Engineer: This site asks a binder to satisfy backbone hydrogen bonds along a strand while covering hydrophobic side chains interspersed with charged ones. The target is an antibiotic biosynthesis monooxygenase from Eubacteriales, possibly one domain of it, and the design is a 75-residue minibinder.

Target sequence: MCGRGILFNVNENIVKCGLESSYIRFVRDLNRYLLAKYPNFYLGLQLYRDRSIPNVFHVIAAYRDVPGIYAVAPIISKRIGDIYESVWGNSVQRTSIVSFLNSKKINL

Starting binder: MTKKEKLIRATEILIKILSGDDEFEFNGKKLSKDEFLAAFFNIFTGMDTPAEDFSDPEEIKKLIKDLKKLIKKLQ

A model of the two together, with the target as the first chain:
Amino acid sequence: MCGRGILFNVNENIVKCGLESSYIRFVRDLNRYLLAKYPNFYLGLQLYRDRSIPNVFHVIAAYRDVPGIYAVAPIISKRIGDIYESVWGNSVQRTSIVSFLNSKKINL
Amino acid sequence: MTKKEKLIRATEILIKILSGDDEFEFNGKKLSKDEFLAAFFNIFTGMDTPAEDFSDPEEIKKLIKDLKKLIKKLQ
Repeated sequence: MCGRGILFNVNENIVKCGLESSYIRFVRDLNRYLLAKYPNFYLGLQLYRDRSIPNVFHVIAAYRDVPGIYAVAPIISKRIGDIYESVWGNSVQRTSIVSFLNSKKINL
Repeated sequence: MTKKEKLIRATEILIKILSGDDEFEFNGKKLSKDEFLAAFFNIFTGMDTPAEDFSDPEEIKKLIKDLKKLIKKLQ
């Protein structure tokens, strides 16, 4: 049986001071929504919070590397972007660090 | 950012996660925390590191060392 790869998105999100708890709850809800809406492509996310700069968060999302993912990726990305804009506007600033890190190896 | 700069930043973020400088808040997964990290690390390095190593502090030190070497290579 062939194993299927995983594609990762990594975002650095700066949350307006004071909104961190609300942001964490939003991320939980967003994850539930994405699992329900894109079950054949979306595997979940992990949320991390910078200990030194506590309004900075790192979101690492995983997707199945399966046929159709590259056609669907812009659709999912736009949907997520629209949700962030609608809920947060400028209160959360998102920077895409990695978008669909390919499975090509990086030798150490 | 350039592609190289983005890869460097992603590697730095992974180091922060492994070192505990980024605190874990939420796992919204179909994968366990360690399975998720192993999948992510292995894509970067081309290694086949088992998920169990991500719960072993001594193995984490070795993994961080490898990631720091990668950053030097990318610079």

Analyst: All the structures and binding effects discussed here are computed predictions, not measurements.

Engineer: Binder Ile13, in the first helix, rests against target His58 and Ile97. Can p.Ile13Tyr out-bind the starting design, our baseline?

Analyst: No, it is predicted to fall far short. No reliable bound arrangement emerges, so I can only infer that the larger, polar-tipped ring fits poorly where isoleucine sits.

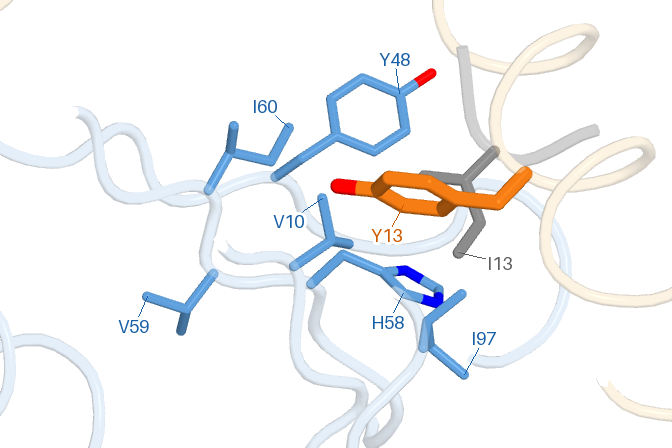
The p.Ile13Tyr site, with the old side chain gray, the new one orange, and target residues including His58 and Ile97 blue. The close-ups each come from a single predicted structure, whose polar contacts are dashed; the text follows the consensus of the predictions, so the two can differ.

Engineer: In the binder's second helix, Phe40 contacts target Phe8, Val10 and Ile60, while Ile43 contacts target Phe8, Leu101 and Asn102. Is p.Phe40Ser/p.Ile43Gly expected to increase affinity?

Analyst: No real change is expected, so the baseline stays. Ser40 only grazes target Phe8, and the Gly43 backbone hydrogen-bonds to target Lys105. New packing elsewhere, on target Ile106 and Leu108, may offset the lost hydrophobic contact.

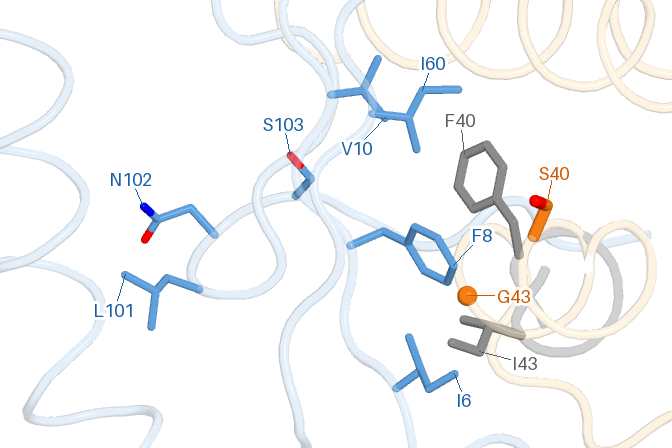
The p.Phe40Ser/p.Ile43Gly sites with target Phe8, Val10, Ile60 and Leu101.

Engineer: Phe24, on the binder's strand, lies against target Gln46 and Tyr48. Would p.Phe24Leu be preferred over the baseline?

Analyst: Yes, it is predicted to bind better and becomes the baseline. Leucine keeps both partners, while binder Glu25 gains contact with target Ile24, and binder Lys29 with target Gly44. Some other contacts are lost, but a smaller hydrophobic side chain may let the strand settle more comfortably.

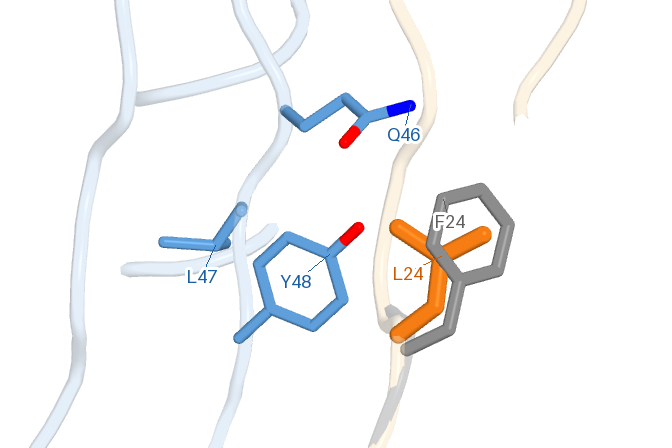
The p.Phe24Leu site beside target Gln46, Leu47 and Tyr48.

Engineer: Binder Arg9, in the first helix, forms a salt bridge with target Glu12 and touches target Ile97. How does p.Arg9Trp change binding?

Analyst: It severely erodes predicted binding, leaving the binder without a trustworthy placement. Tryptophan cannot supply the charge pairing, and its rigid bulk may also be hard to accommodate.

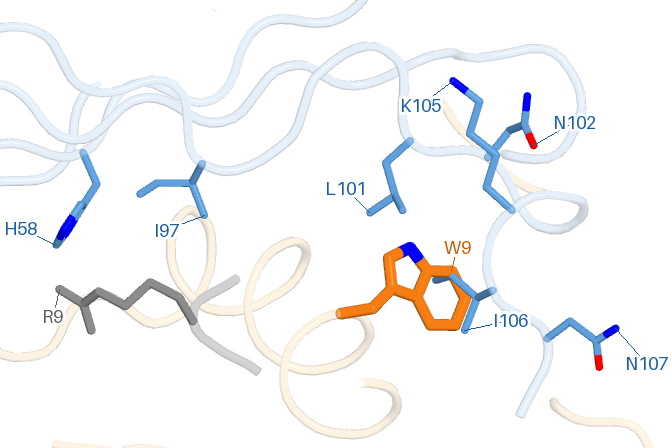
The p.Arg9Trp variant laid onto the baseline's pose, with target His58, Ile97 and Leu101.

Engineer: The binder's strand residue Asn27 contacts target Gln46, and its second-helix Ala39 brushes target Gly3, Ile6 and Phe8. What consequence does p.Asn27Thr/p.Ala39Thr have?

Analyst: Modelled binding becomes weaker. Thr27 pairs its backbone with target Leu45 but gives up the Gln46 contact, while Thr39 presses on target Gly3 and Phe8. Branching near the backbone may be awkward at either position; the effects are not separated.

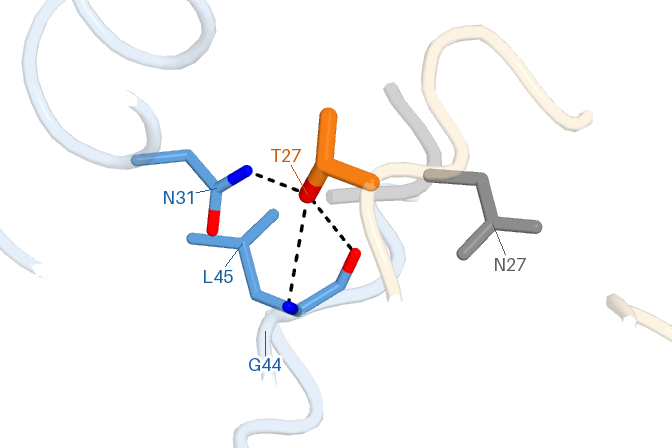
The p.Asn27Thr site, with the old binder laid onto the new pose, near target Asn31, Gly44 and Leu45.

Engineer: Binder Lys29, in the loop after the strand, touches target Gly44 and Gln46. Can p.Lys29Ser out-bind the baseline?

Analyst: Yes, by a large predicted margin, and it is carried forward alongside Leu24. Serine keeps only the contact with target Gly44, so the contacts hardly explain the gain. Plausibly, a small neutral residue fits against the target's strand more easily than a long cationic one.

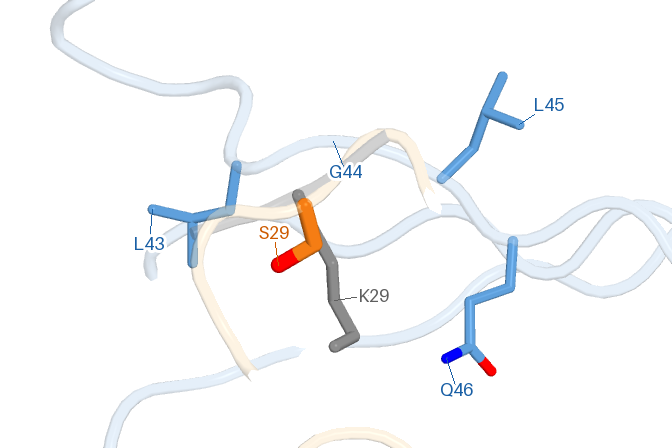
The p.Lys29Ser site along target Leu43, Gly44, Leu45 and Gln46.

Engineer: Binder Lys6, in the first helix, hydrogen-bonds to the backbone of target Ser96. Is p.Lys6Arg expected to raise affinity?

Analyst: No, it is expected to stay about level. Arginine keeps that bond and also bonds to and leans on target Ile97. These additions may merely replace interactions with water, and Lys6 stays.

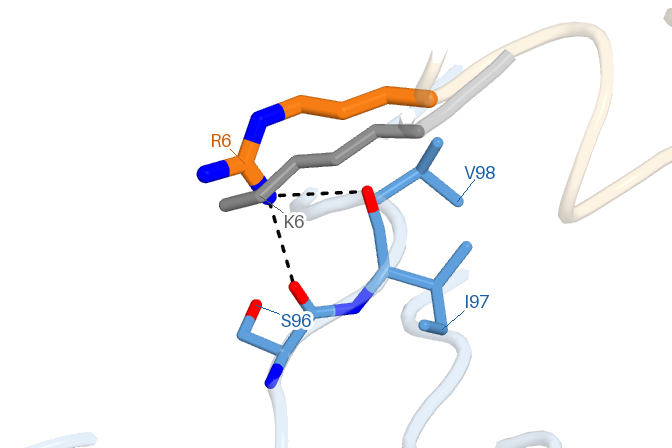
The p.Lys6Arg site with target Ser96, Ile97 and Val98.

Engineer: Binder Ile17, in the first helix, touches target Tyr48. On the binder's strand, Phe26 contacts target Arg28, Asn31 and Leu45 and pairs with the target's Leu47 backbone. Would p.Ile17Met/p.Phe26Tyr be preferred?

Analyst: No, neither it nor the baseline is predicted to bind better. The old contacts persist, Met17 reaches target Ile60, and Tyr26 hydrogen-bonds to target Asn31. The costs of ordering methionine and desolvating a hydroxyl may cancel those gains.

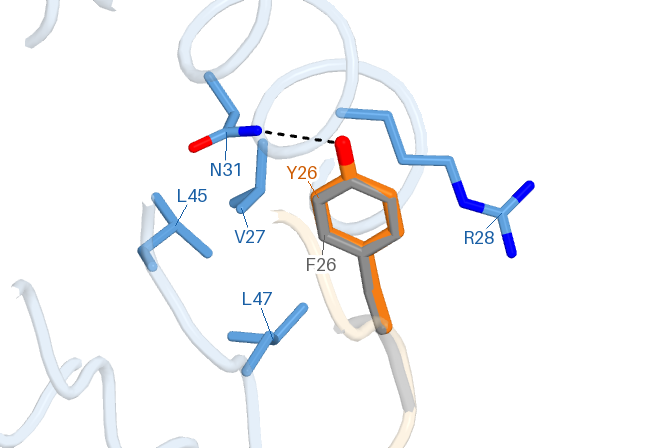
The p.Phe26Tyr site among target Arg28, Asn31, Leu45 and Leu47.

Engineer: Glu23, on the binder's strand, pairs its backbone with target Arg49, and both lies against and forms a salt bridge with target Arg51. What does p.Glu23Asp do to binding?

Analyst: It leaves computed binding essentially as is. Aspartate loses the packing but retains the backbone bond and salt bridge, suggesting that side-chain length matters little here.

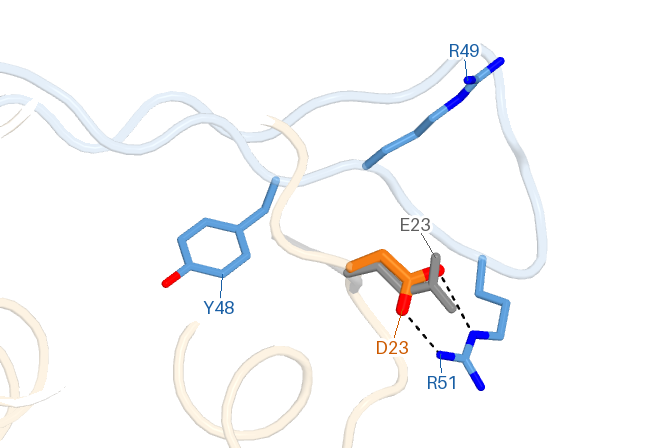
The p.Glu23Asp site beside target Tyr48, Arg49 and Arg51.

Engineer: Binder Phe26 still sits against target Arg28, Asn31 and Leu45, and binder Met47, in a loop, touches target Leu108. What follows from p.Phe26Thr/p.Met47Ala?

Analyst: Predicted binding is about unchanged. Thr26 keeps its contact with target Arg28 and its backbone bond to target Leu47, while Ala47 has no lasting contact. Backbone pairing may matter more than the ring at position 26.

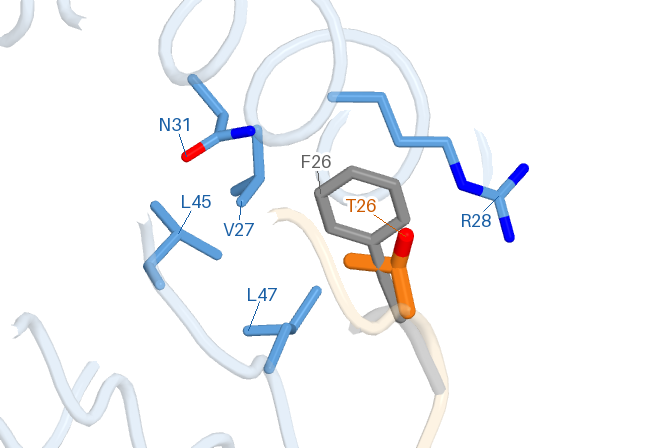
The p.Phe26Thr site with target Arg28, Asn31, Leu45 and Leu47.

Engineer: The baseline retains Glu23 and its salt bridge to target Arg51. Can the charge reversal p.Glu23Lys out-bind it?

Analyst: No, the prediction is a tie. Lysine loses the salt bridge but still lies against target Arg51 and pairs with the target's Arg49 backbone. I infer that the charge pair contributes little.

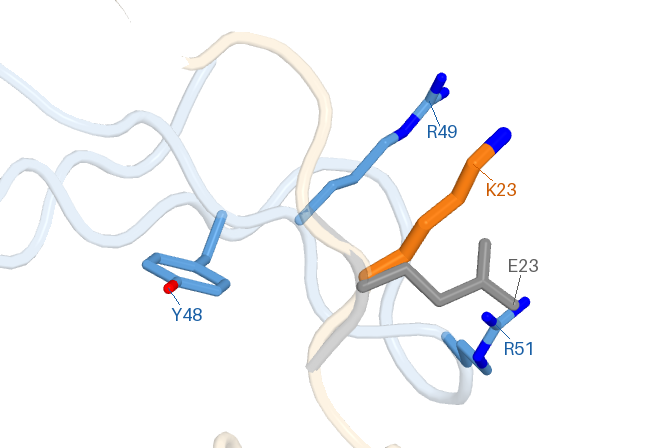
The p.Glu23Lys site near target Tyr48, Arg49 and Arg51.

Engineer: Glu25, on the binder's strand, contacts target Ile24, Leu47 and Arg49. Binder Phe44, in the second helix, has packing and a backbone bond with target Ile106. Is p.Glu25Ile/p.Phe44Leu expected to increase affinity?

Analyst: Yes, an increase is expected, and both replacements join the baseline. Ile25 keeps the same partners and its backbone bond to target Leu47, while Leu44 shifts to target Leu101. Isoleucine favors strands and probably suits the target's nonpolar Ile24 and Leu47 better than a carboxylate does, but neither replacement can be credited alone.

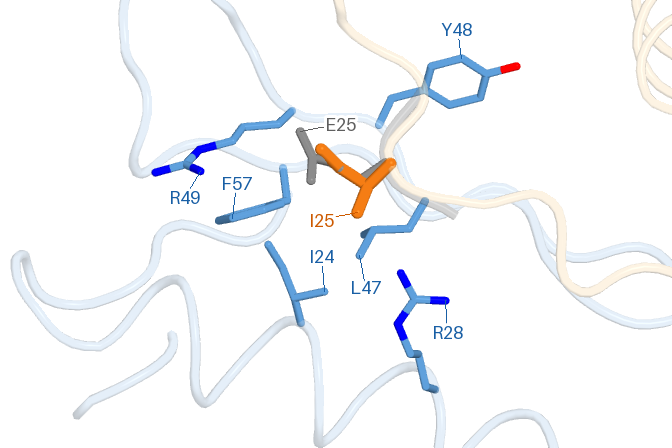
The p.Glu25Ile site with target Ile24, Leu47 and Arg49.

Engineer: Binder Asn42, in the second helix, touches target Cys2. Would p.Asn42Ala be preferred over this baseline?

Analyst: No, neither has a predicted advantage. Alanine only skims target Gly3, which suggests that the contact with the target's Cys2 is dispensable.

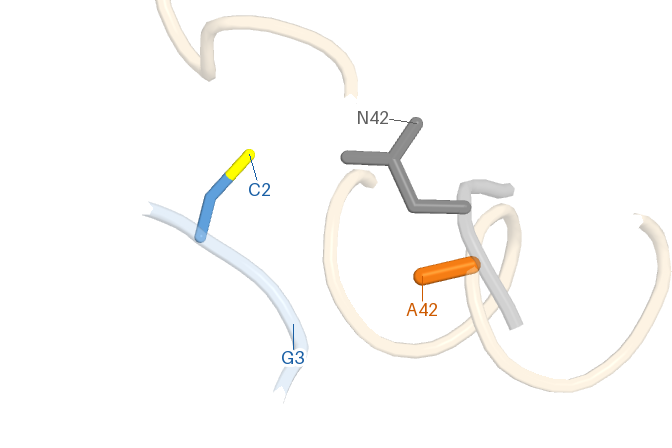
The p.Asn42Ala site beside target Cys2 and Gly3.

Engineer: Binder Leu7, in the first helix, rests on target Leu101 and Ile106. How does p.Leu7Glu affect binding?

Analyst: It leaves modelled binding much as it is, although glutamate makes no persistent target contact. This hydrophobic contact may be peripheral enough for a charged replacement to face water instead.

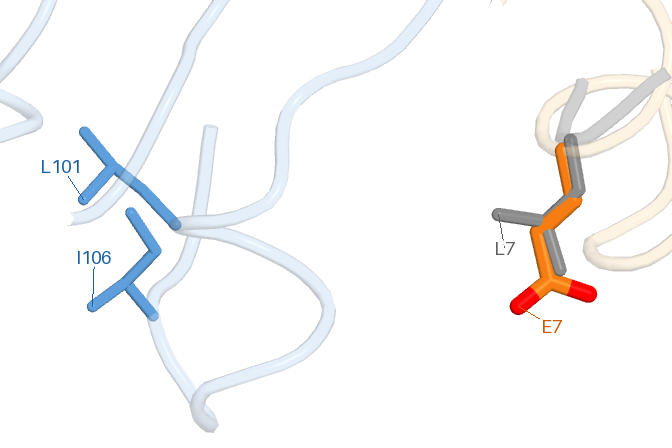
The p.Leu7Glu site near target Leu101 and Ile106.

Engineer: In the binder's helices, Ala10 touches target Val98, and Ile43 contacts target Gly3, Phe8, Leu101 and Asn102. What consequence does p.Ala10Val/p.Ile43Val have?

Analyst: None of note for predicted binding. Val10 adds contact with target Ile97, while Val43 loses target Gly3 and keeps the rest. Both positions remain nonpolar, and small packing gains and losses may balance.

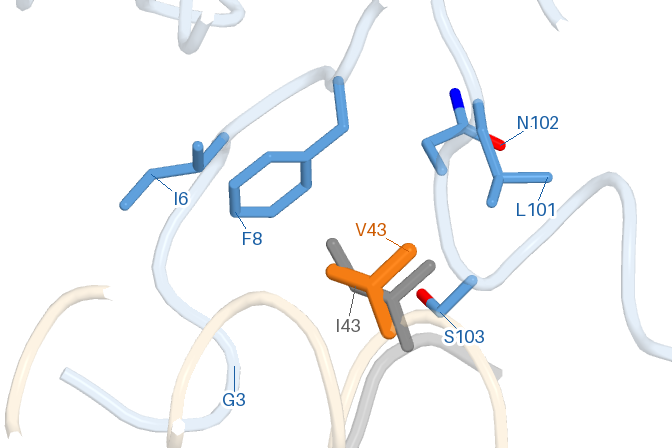
The p.Ile43Val site among target Gly3, Phe8, Leu101 and Asn102.

Engineer: Binder Leu31, in a loop, makes only glancing contact with target Ile6. Can p.Leu31Tyr out-bind the baseline?

Analyst: No, they tie in the predictions. Tyrosine settles against target Ile6 and Leu43, but neighboring binder Lys30 loses contact with target Leu35, so the ring may simply trade one contact for another.

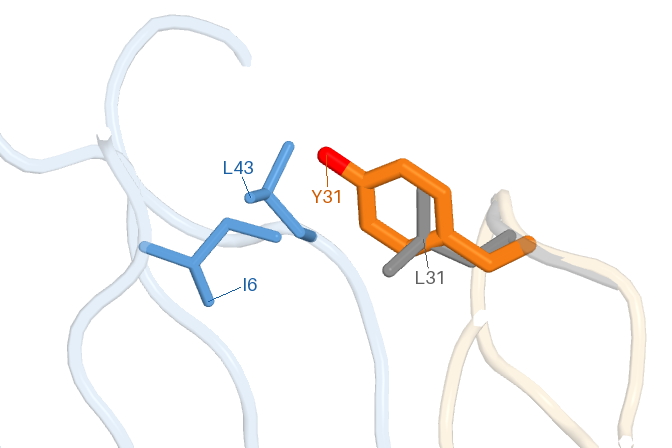
The p.Leu31Tyr site with target Ile6 and Leu43.

Engineer: In the current baseline, Glu23 pairs with the target's Arg49 backbone and touches target Arg51 without a salt bridge. Is p.Glu23Asp expected to raise affinity in this setting?

Analyst: No appreciable change is expected. Aspartate keeps the backbone bond and forms the salt bridge to target Arg51, again suggesting that this charge pair is worth little.

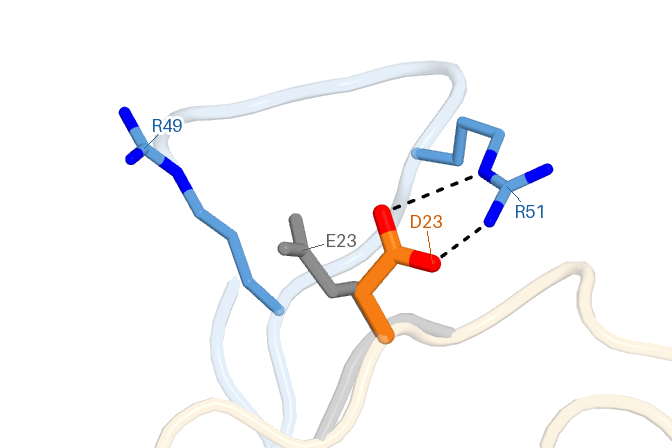
The p.Glu23Asp site with target Arg49 and Arg51.

Engineer: Binder Lys3, early in the first helix, scarcely reaches target Asn107. Would p.Lys3Glu be preferred?

Analyst: No, their computed binding is similar. Glutamate has no stable target partner, so this position is probably too marginal to the interface for its charge to matter.

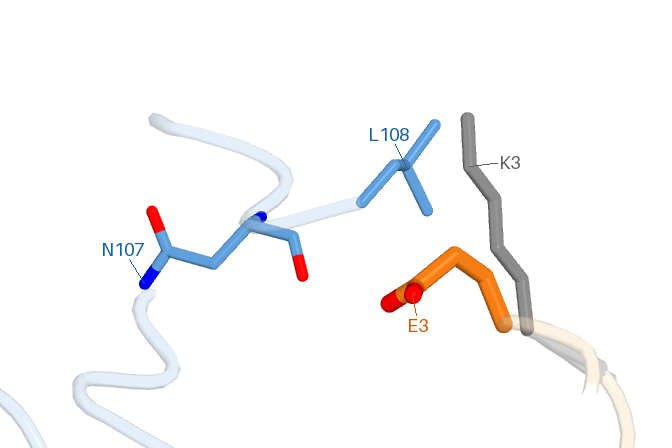
The p.Lys3Glu site near target Asn107 and Leu108.

Engineer: Binder Glu23 meets target Arg49 and Arg51 as before, while binder Gly46, in a loop, has no consistent target contact. How does p.Glu23Trp/p.Gly46Met change binding?

Analyst: It leaves predicted binding about the same. Trp23 preserves the backbone bond to target Arg49 and the contact with target Arg51, and Met46 just brushes target Ser103. Apparently neither larger side chain finds much useful surface to cover.

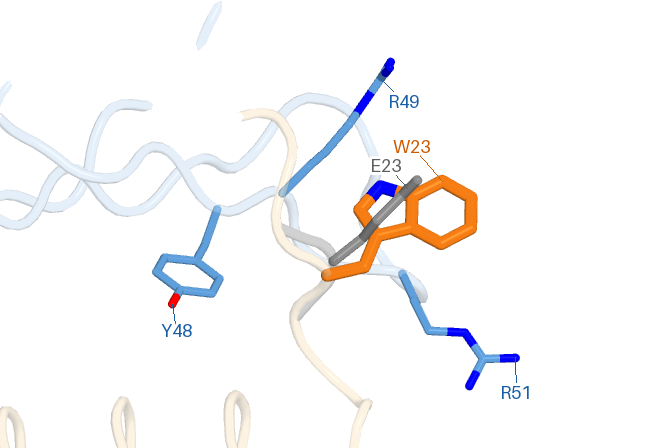
The p.Glu23Trp site beside target Tyr48, Arg49 and Arg51.

Engineer: Which design ranks highest overall?

Analyst: The one carrying p.Phe24Leu/p.Glu25Ile/p.Lys29Ser/p.Phe44Leu. It is predicted to bind far better than the starting design, and its interface is modelled with confidence.

Its sequence: MTKKEKLIRATEILIKILSGDDELIFNGSKLSKDEFLAAFFNILTGMDTPAEDFSDPEEIKKLIKDLKKLIKKLQ

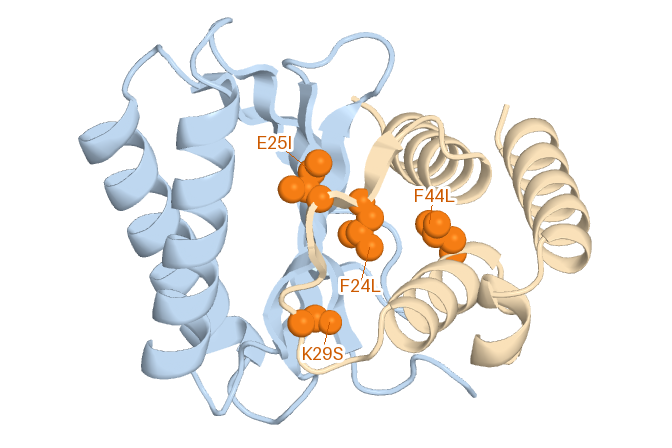
The whole final complex, with the target pale blue, the binder pale orange, and side chains that differ from the start as orange spheres.

Engineer: What does this target want from a binder?

Analyst: The predictions favor a strand and loop, binder positions 21 to 30, whose backbone pairs with target Arg51, Arg49, Leu47, Leu45 and Leu43. Along it, they prefer leucine to phenylalanine at 24 and, most strongly, small neutral serine to lysine at 29. Aliphatic side chains at binder positions 25 and 44 are favored as a pair.

On the binder's first helix, they favor keeping cationic Arg9 opposite target Glu12, and aliphatic Ile13 against target His58 and Ile97. Binder Phe36, Phe40 and Ile43 cover the hydrophobic surface around target Phe8, although shrinking 40 and 43 together is tolerated in the starting design, and no variant tests 36.

The predictions argue against tryptophan at binder position 9, tyrosine at 13, and threonines at 27 and 39 together. Position 23 accepts acidic, basic and aromatic side chains with its backbone bond intact, and an extra hydrogen bond or salt bridge is not by itself a reason to expect tighter binding.